# Mutations in a nanobody directed at a Streptomyces HxlR-type protein

The target is an HTH hxlR-type domain-containing protein from Streptomyces.

Target sequence: MTSKRAKDLNVCGVTAAIAVIDGKWKTSLLWLLESGPHRPAELRRRLPGLSEKVLTQALREMEADGLVHREVHDVLPLKTVYSLTSFGRELSEALAPLSDWGHRRLDRLAAS

Starting nanobody, numbered sequentially: EVQLVESGGGLVQAGGSLRLSCVASGIDYMSYRMAWYRQPPGNERDWVATIERKMEIYADSVKGRFTVSRDNAKNTLYLQMNSLEPEDTATYYCWDFSNRIWGQGTLVTVSS

Folding the sequences together gives this model.
């Protein structure tokens, strides 16, 4: 099954990058995972309003896009941990200047 | 040219406190997102704390003991470290996310 996101990759590079951070939560998940590996329960605790179903879907999509790595520890109880791949970390770093631009925009709006 | 210079490290007994500073030069303001990392001897660099505008987030191992803050007028990032433990022994680095630079590091040694 060909996803709509895959077909859109023949457009400009910015559009291709935005496609992998679509939705409400993926930028926040990148932000948290930049600090290090997290279990899903930790991500939910730090992101109020993020349901288990939505988190699972977002992490699966990010894994399919090569941004996160899922590791399962076979020690009881079984533990699933997510971390950034090197590709995911490159994206997170590329987003930092854009985040600063966004914060400057918020400052301008507050001043008006 | 942008530079980050950490200071305030030293030798302290367990239970003690230290305040680290990171002064940025060559720019009017540090990035909105700044972080502290630490590298224990012989280990990888670990995340400690991030500040972005008013939002602060901490590694679980330091939450409640460490406080990150900034003074934009002095272009300085701070890390107040209380209730220090031998496991906190490391070289501490500040990181500027948008300028993508590390400081030189300041050594903290916590003796038992």
């Amino acid at each position: 099954m060909t996803s709509k996101r895959a077909k859109d990759l023949n457009v400009c590079g910015v559009t291709a990058a935005i496609a992998v951070i679509d939705g409400k939560w993926k930028t926040s998940l990148l932000w948290l995972l930049e600090s290090g590996p997290h279990r899903p329960a930790e991500l939910r605790r730090r992101l109020p309003g993020l349901s288990e179903k939505v988190l699972t879907q977002a992490l699966r999509e990010m894994e399919a896009d090569g941004l996160v790595h899922r590791e399962v520890h076979d020690v009881l109880p079984l533990k699933t941990v997510y971390s950034l791949t090197s590709f995911g970390r490159e994206l997170s770093e590329a987003l930092a200047p854009l985040s600063d631009w966004g914060h400057r925009r918020l400052d301008r709006l507050a001043a008006s | 040219e942008v530079q980050l210079v950490e200071s305030g490290g030293g030798l302290v007994q367990a239970g003690g406190s230290l305040r680290l500073s990171c002064v940025a030069s060559g720019i009017d303001y540090m990035s909105y997102r700044m972080a502290w990392y630490r590298q224990p001897p012989g280990n990888e660099r670990d995340w400690v704390a991030t500040i972005e505008r008013k939002m602060e987030i901490y590694a679980d191992s330091v939450k409640g003991r460490f406080t990150v803050s900034r003074d934009n007028a002095k272009n300085t990032l701070y890390l107040q470290m209380n209730s220090l433990e031998p496991e906190d022994t490391a070289t501490y680095y500040c990181w500027d996310f948008s300028n993508r630079i590390w400081g030189q590091g300041t050594l903290v040694t916590v003796s038992s």

All structures and effects on binding are computer predictions, not measurements.

## Trial 1: S31H, S98R

The binder's Ser31 (CDR1) grazes target Asp100, and its Ser98 (CDR3) hydrogen-bonds to that same aspartate. With both mutated, predicted binding is stronger, and the variant becomes the working design. Arg98 forms a salt bridge with Asp100 and rests against target Ala96, while His31 remains peripheral. The new charge pair is a plausible cause, although neither mutation is tested alone.

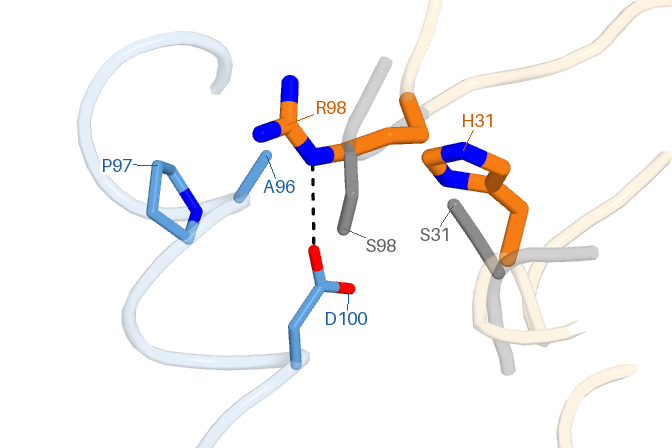
S98R and S31H, with old side chains gray, new ones orange, and target Ala96, Pro97 and Asp100 blue. Dashes in these pictures mark polar contacts in a single prediction; the description keeps to bonds found in a majority of the models.

## Trial 2: H31R, Y32F, E52R

Binder His31 brushes target Asp100, Tyr32 touches target His103 and hydrogen-bonds to Asp107, and Glu52 (CDR2) hydrogen-bonds to target Trp31 and His103. The predicted loss is large, and no reliable binding geometry emerges. Removing the tyrosine hydroxyl or replacing the glutamate with a longer cation could each break hydrogen bonds.

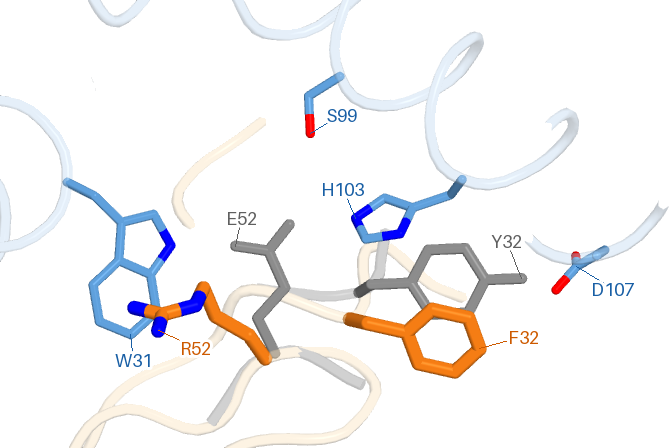
E52R and Y32F overlaid on the earlier pose, near target Trp31, His103 and Asp107.

## Trial 3: R33K, E52P, R53Y

Binder Arg33 (CDR1) and Arg53 (CDR2) form salt bridges with target Glu34 and Asp107, respectively, while Glu52 spans target Trp31 and His103. The variant is predicted to bind far more weakly and cannot be placed with confidence. Proline lacks the glutamate's carboxylate and may distort CDR2, but either arginine could also matter.

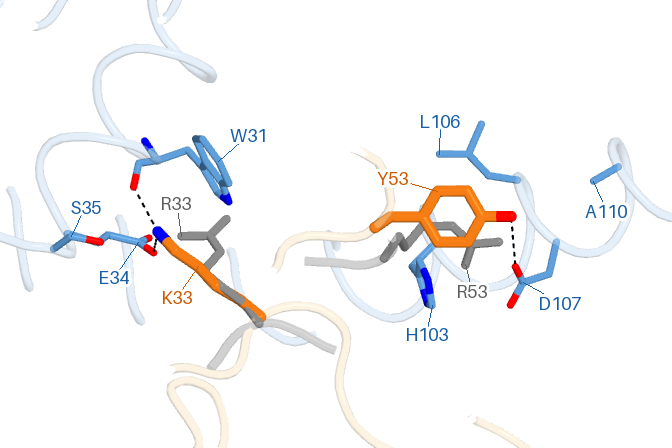
R53Y and R33K with target Trp31, Glu34, His103 and Asp107.

## Trial 4: Y32N, R33M, I57F

Binder Tyr32 meets target His103 and Asp107, Arg33 meets target Trp31 and Glu34, and Ile57 (CDR2) lies against target Trp31 and Leu32. Predicted binding is much weaker. The complex is too uncertain to interpret, leaving the lost ring, lost charge and added bulk as possible causes.

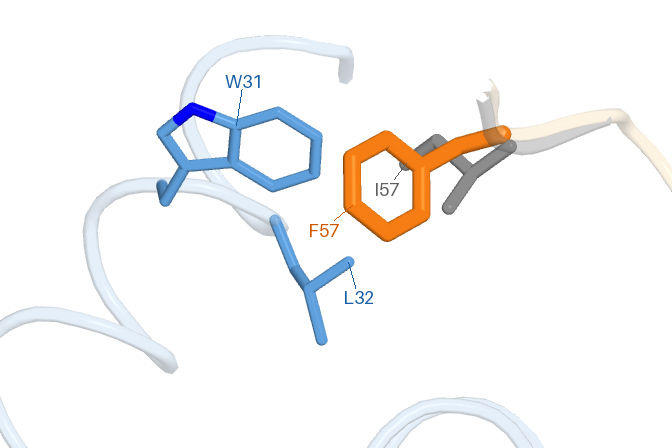
I57F overlaid on the earlier pose, beside target Trp31 and Leu32.

## Trial 5: T50K, R53Q

In CDR2, Thr50 touches target Trp31 and hydrogen-bonds to Ser35, while Arg53 contacts target His103 and Leu106 and pairs with Asp107. The result is a predicted gain, and both mutations are kept.

Lys50 retains the threonine's contacts, adding a salt bridge to target Glu34 and a hydrogen bond to the Trp31 backbone. Gln53 touches only target His103. Elsewhere, binder Arg33 gives up its bridge to Glu34, and binder Tyr29 engages target Asp100 and Arg104. Lysine's reach and charge may outweigh the lost bridges, though the mutations' separate contributions are unknown.

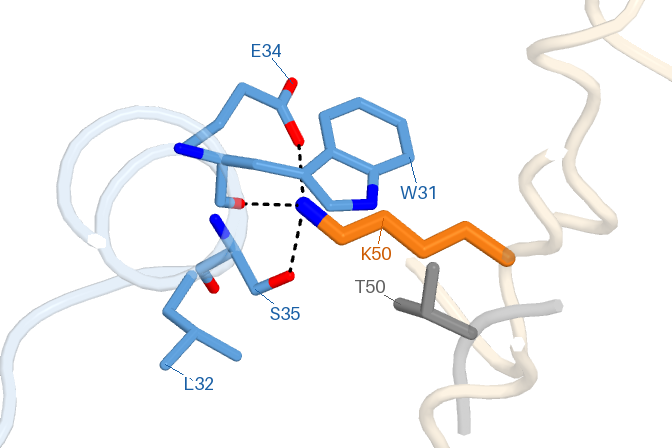
T50K with target Trp31, Leu32, Glu34 and Ser35.

## Trial 6: R33I, K50R

Binder Arg33 now lies against target Trp31, Ala96 and Ser99, and Lys50 bonds to target Trp31, Glu34 and Ser35. This variant is expected to be a far weaker binder, with no dependable pose. Isoleucine may lack the necessary reach, or arginine's broad tip may not fit where lysine's does.

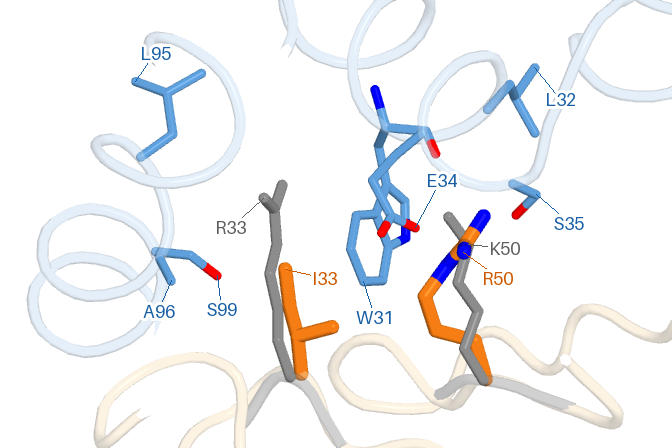
K50R and R33I overlaid on the earlier pose, near target Trp31, Glu34, Ser35 and Ala96.

## Trial 7: Y32R, Q53L, I57V

Binder Tyr32 contacts target Asp100, His103, Arg104 and Asp107; Gln53 touches target His103, and Ile57 target Leu32. A large predicted loss follows, and the binder's position is unresolved. Arginine may substitute poorly for a flat ring, especially beside the target's positive Arg104.

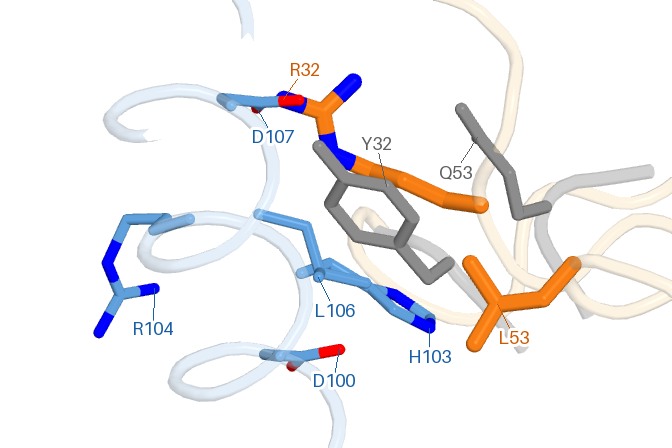
Y32R and Q53L with target Asp100, His103, Arg104 and Asp107.

## Trial 8: Y29H, Y32K, I57R

Both CDR1 tyrosines contact target Asp100 and Arg104, while binder Ile57 touches target Leu32. Predicted binding is far weaker, and new contacts cannot be assigned. Possible causes include losing tyrosine packing along the helix and placing a charge beside nonpolar Leu32.

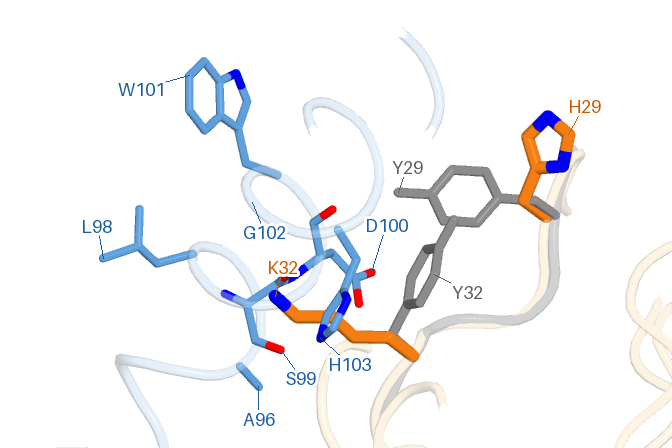
Y32K and Y29H overlaid on the earlier pose, near target Ser99, Asp100 and His103.

## Trial 9: Y32N, F97R

Binder Tyr32 lies along the target helix around His103, and Phe97 (CDR3) rests on target Trp31 and Glu34. The pair brings a large predicted loss without a trustworthy structure. Removing both rings probably costs packing on two target helices at once.

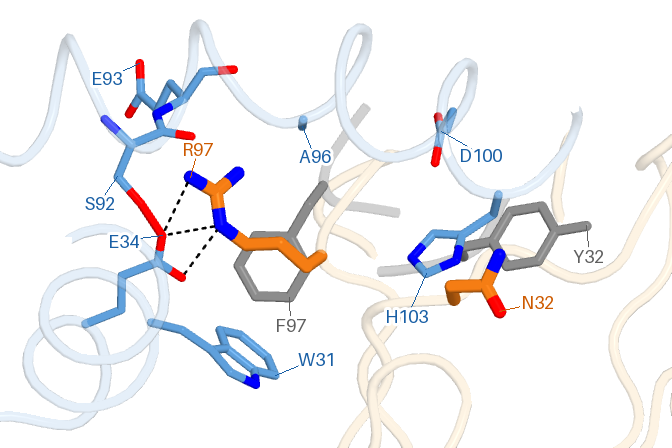
F97R and Y32N with target Trp31, Glu34, Asp100 and His103.

## Trial 10: F97G, R98L

In CDR3, Phe97 contacts target Trp31 and Glu34, and Arg98 touches target Pro97 and pairs with Asp100. The variant is predicted to bind much more weakly. Gly97 only skims target Ala96, while Leu98 lies against target Ala96, Pro97 and Asp100. New contacts elsewhere, including a salt bridge from binder Asp60 to target Arg45, apparently cannot replace the ring and the charge.

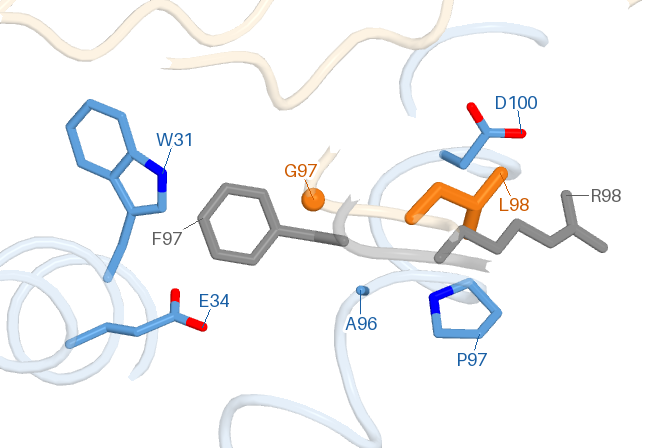
R98L and F97G with target Trp31, Glu34, Ala96 and Asp100.

## Trial 11: Y29K, R98P

Binder Tyr29 hydrogen-bonds to target Asp100 and touches Arg104, while Arg98 forms its salt bridge with the same aspartate. Predicted binding weakens sharply. Lys29 pairs with target Asp107 instead, Pro98 touches target Ala96, and binder Lys50 loses its bond to the target backbone. Both mutations withdraw a polar partner from Asp100, which may explain the loss.

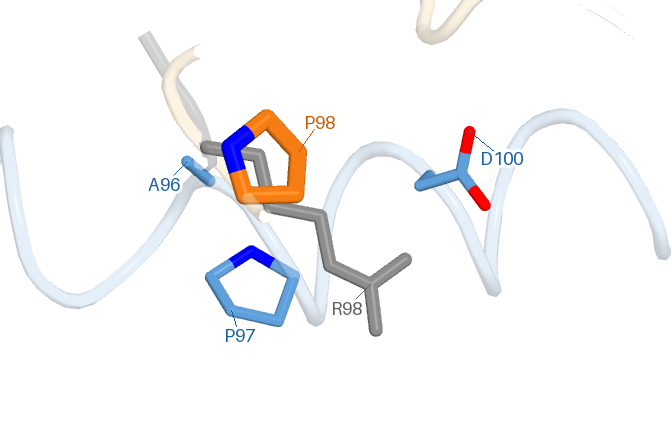
R98P with target Ala96, Pro97 and Asp100.

## Trial 12: Y32R, R33N, F97Y

Binder Tyr32 hydrogen-bonds to target Asp100 and Asp107, while Arg33 and Phe97 both contact target Trp31. A much weaker binder is expected, and its orientation is uncertain. Disruption of the adjacent CDR1 residues is a plausible reason, though the added hydroxyl at position 97 could contribute.

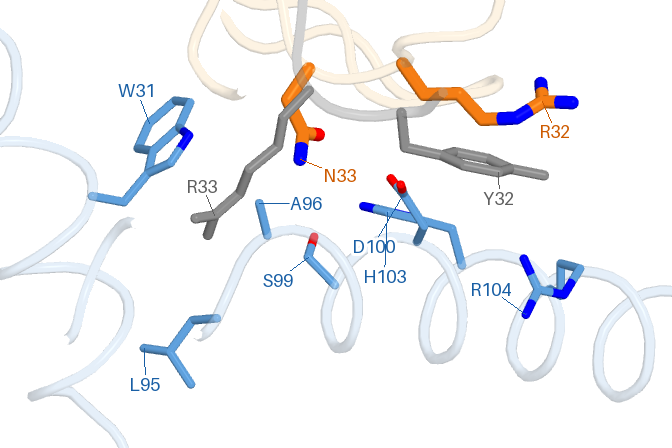
R33N and Y32R with target Trp31, Ala96, Asp100 and His103.

## Trial 13: Y32K, K50L

Binder Tyr32 sits against target Asp100, His103 and Arg104, and Lys50 pairs with target Glu34. The predicted loss is large, with no credible model of the complex. Leucine cannot make lysine's side-chain bonds, and lysine lacks tyrosine's flat surface, so both sites probably suffer.

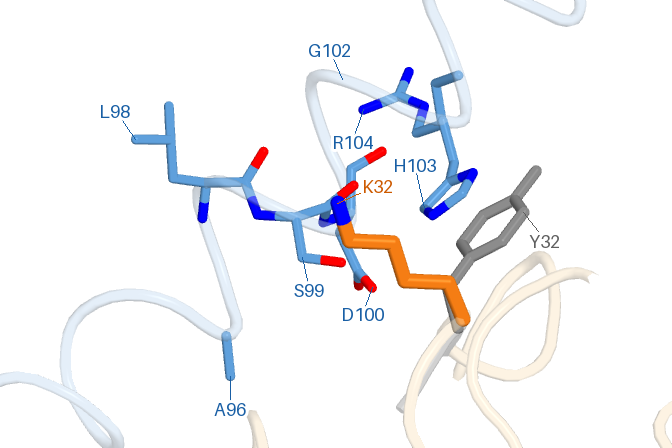
Y32K overlaid on the earlier pose, near target Asp100, His103 and Arg104.

## Trial 14: E52D, Y58F, F97M

Binder Glu52 touches target Trp31 and His103 and hydrogen-bonds to Ser99 and His103. Tyr58 (CDR2) grazes target Arg46, and Phe97 contacts target Trp31 and Glu34. Predicted binding is far weaker. Asp52 keeps the hydrogen bonds but no longer packs against His103, Met97 trades Trp31 for target Ala96, and Phe58 stays marginal. These modest changes do not fully explain the loss, but they suggest that close packing matters.

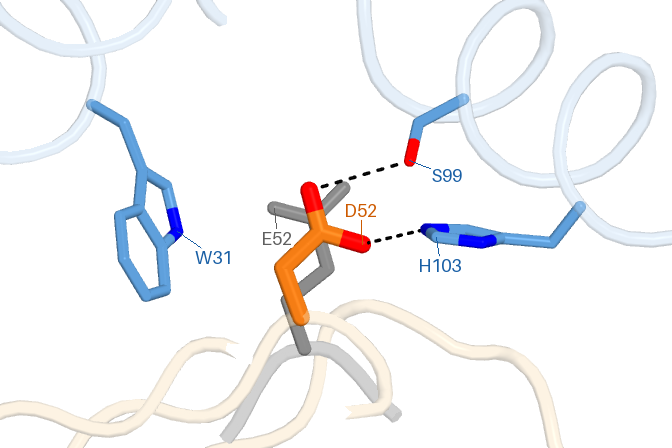
E52D with target Trp31, Ser99 and His103.

## Trial 15: R33I, K50L, R98H

Binder Arg33 contacts target Trp31, Ala96 and Ser99, while Lys50 and Arg98 pair with target Glu34 and Asp100, respectively. The variant is predicted to bind far more weakly and has no well-defined pose. Stripping these positive charges likely spoils the match to the target's acidic residues.

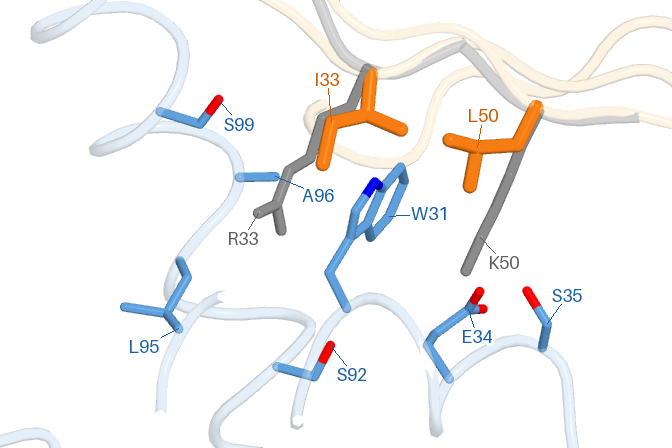
R33I and K50L overlaid on the earlier pose, near target Trp31, Glu34 and Ala96.

## Trial 16: D28P, I57V, Y58I

Binder Asp28 (CDR1) has no persistent target contact, Ile57 touches target Leu32, and Tyr58 brushes target Arg46. This variant is predicted to bind more tightly and becomes the working design. Val57 keeps the Leu32 contact, the Ile58 backbone hydrogen-bonds to Arg46, and Pro28 stays off the interface. Binder Tyr29 and Glu52 lose hydrogen bonds to target Asp100 and His103, respectively. The contacts do not clearly explain the gain; proline may stiffen CDR1.

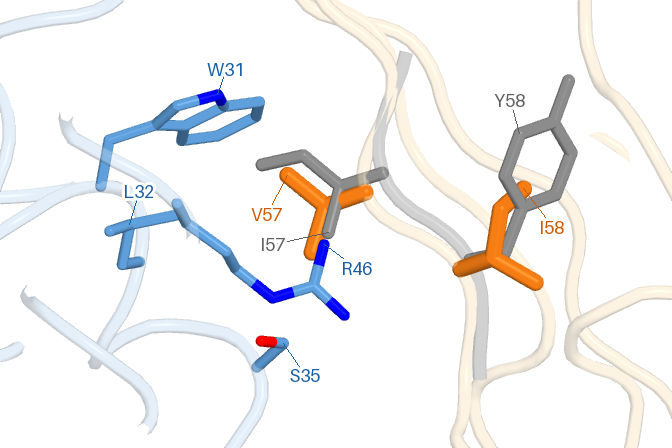
I57V and Y58I with target Trp31, Leu32, Ser35 and Arg46.

## Trial 17: Y32R, R33K

Binder Tyr32 contacts target Asp100, His103 and Asp107, and Arg33 contacts target Trp31, Ala96 and Ser99. The outcome is a large predicted loss with no reliable placement. Positive charge at these positions seems insufficient without the original side-chain shapes.

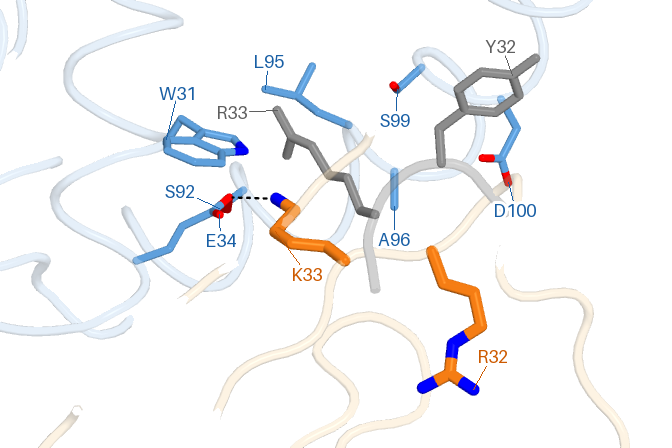
R33K and Y32R with target Trp31, Ala96, Ser99 and Asp100.

## The best design and what the predictions favor

The design from trial 16 is the best overall and is predicted to bind far more tightly than the start. It carries D28P, S31H, T50K, R53Q, I57V, Y58I and S98R.

Final sequence: EVQLVESGGGLVQAGGSLRLSCVASGIPYMHYRMAWYRQPPGNERDWVAKIEQKMEVIADSVKGRFTVSRDNAKNTLYLQMNSLEPEDTATYYCWDFRNRIWGQGTLVTVSS

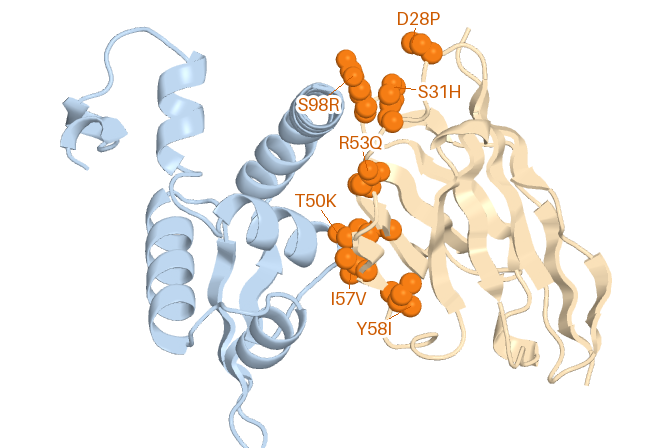
The final complex, with the target pale blue, the binder pale orange and mutated side chains as orange spheres.

The predictions favor long cationic side chains facing the target's acidic helix surfaces: binder Lys50 at target Glu34, Arg98 at target Asp100, and the untested Arg100 at target Glu93. They also favor surrounding target Trp31 with the binder's aromatic Phe97 and long Arg33, Lys50 and Glu52. Binder Tyr29 and Tyr32 supply rings along the target helix from Asp100 to Asp107, and an aliphatic residue at binder position 57 suits target Leu32. Binder position 53 need not be charged.

Every variant that replaces binder Tyr32, Arg33, Glu52 or Phe97, or the acquired Lys50 or Arg98, shows a large predicted loss. Because the mutations come in groups, individual effects remain inferred, but the predictions favor avoiding even conservative substitutions at these positions.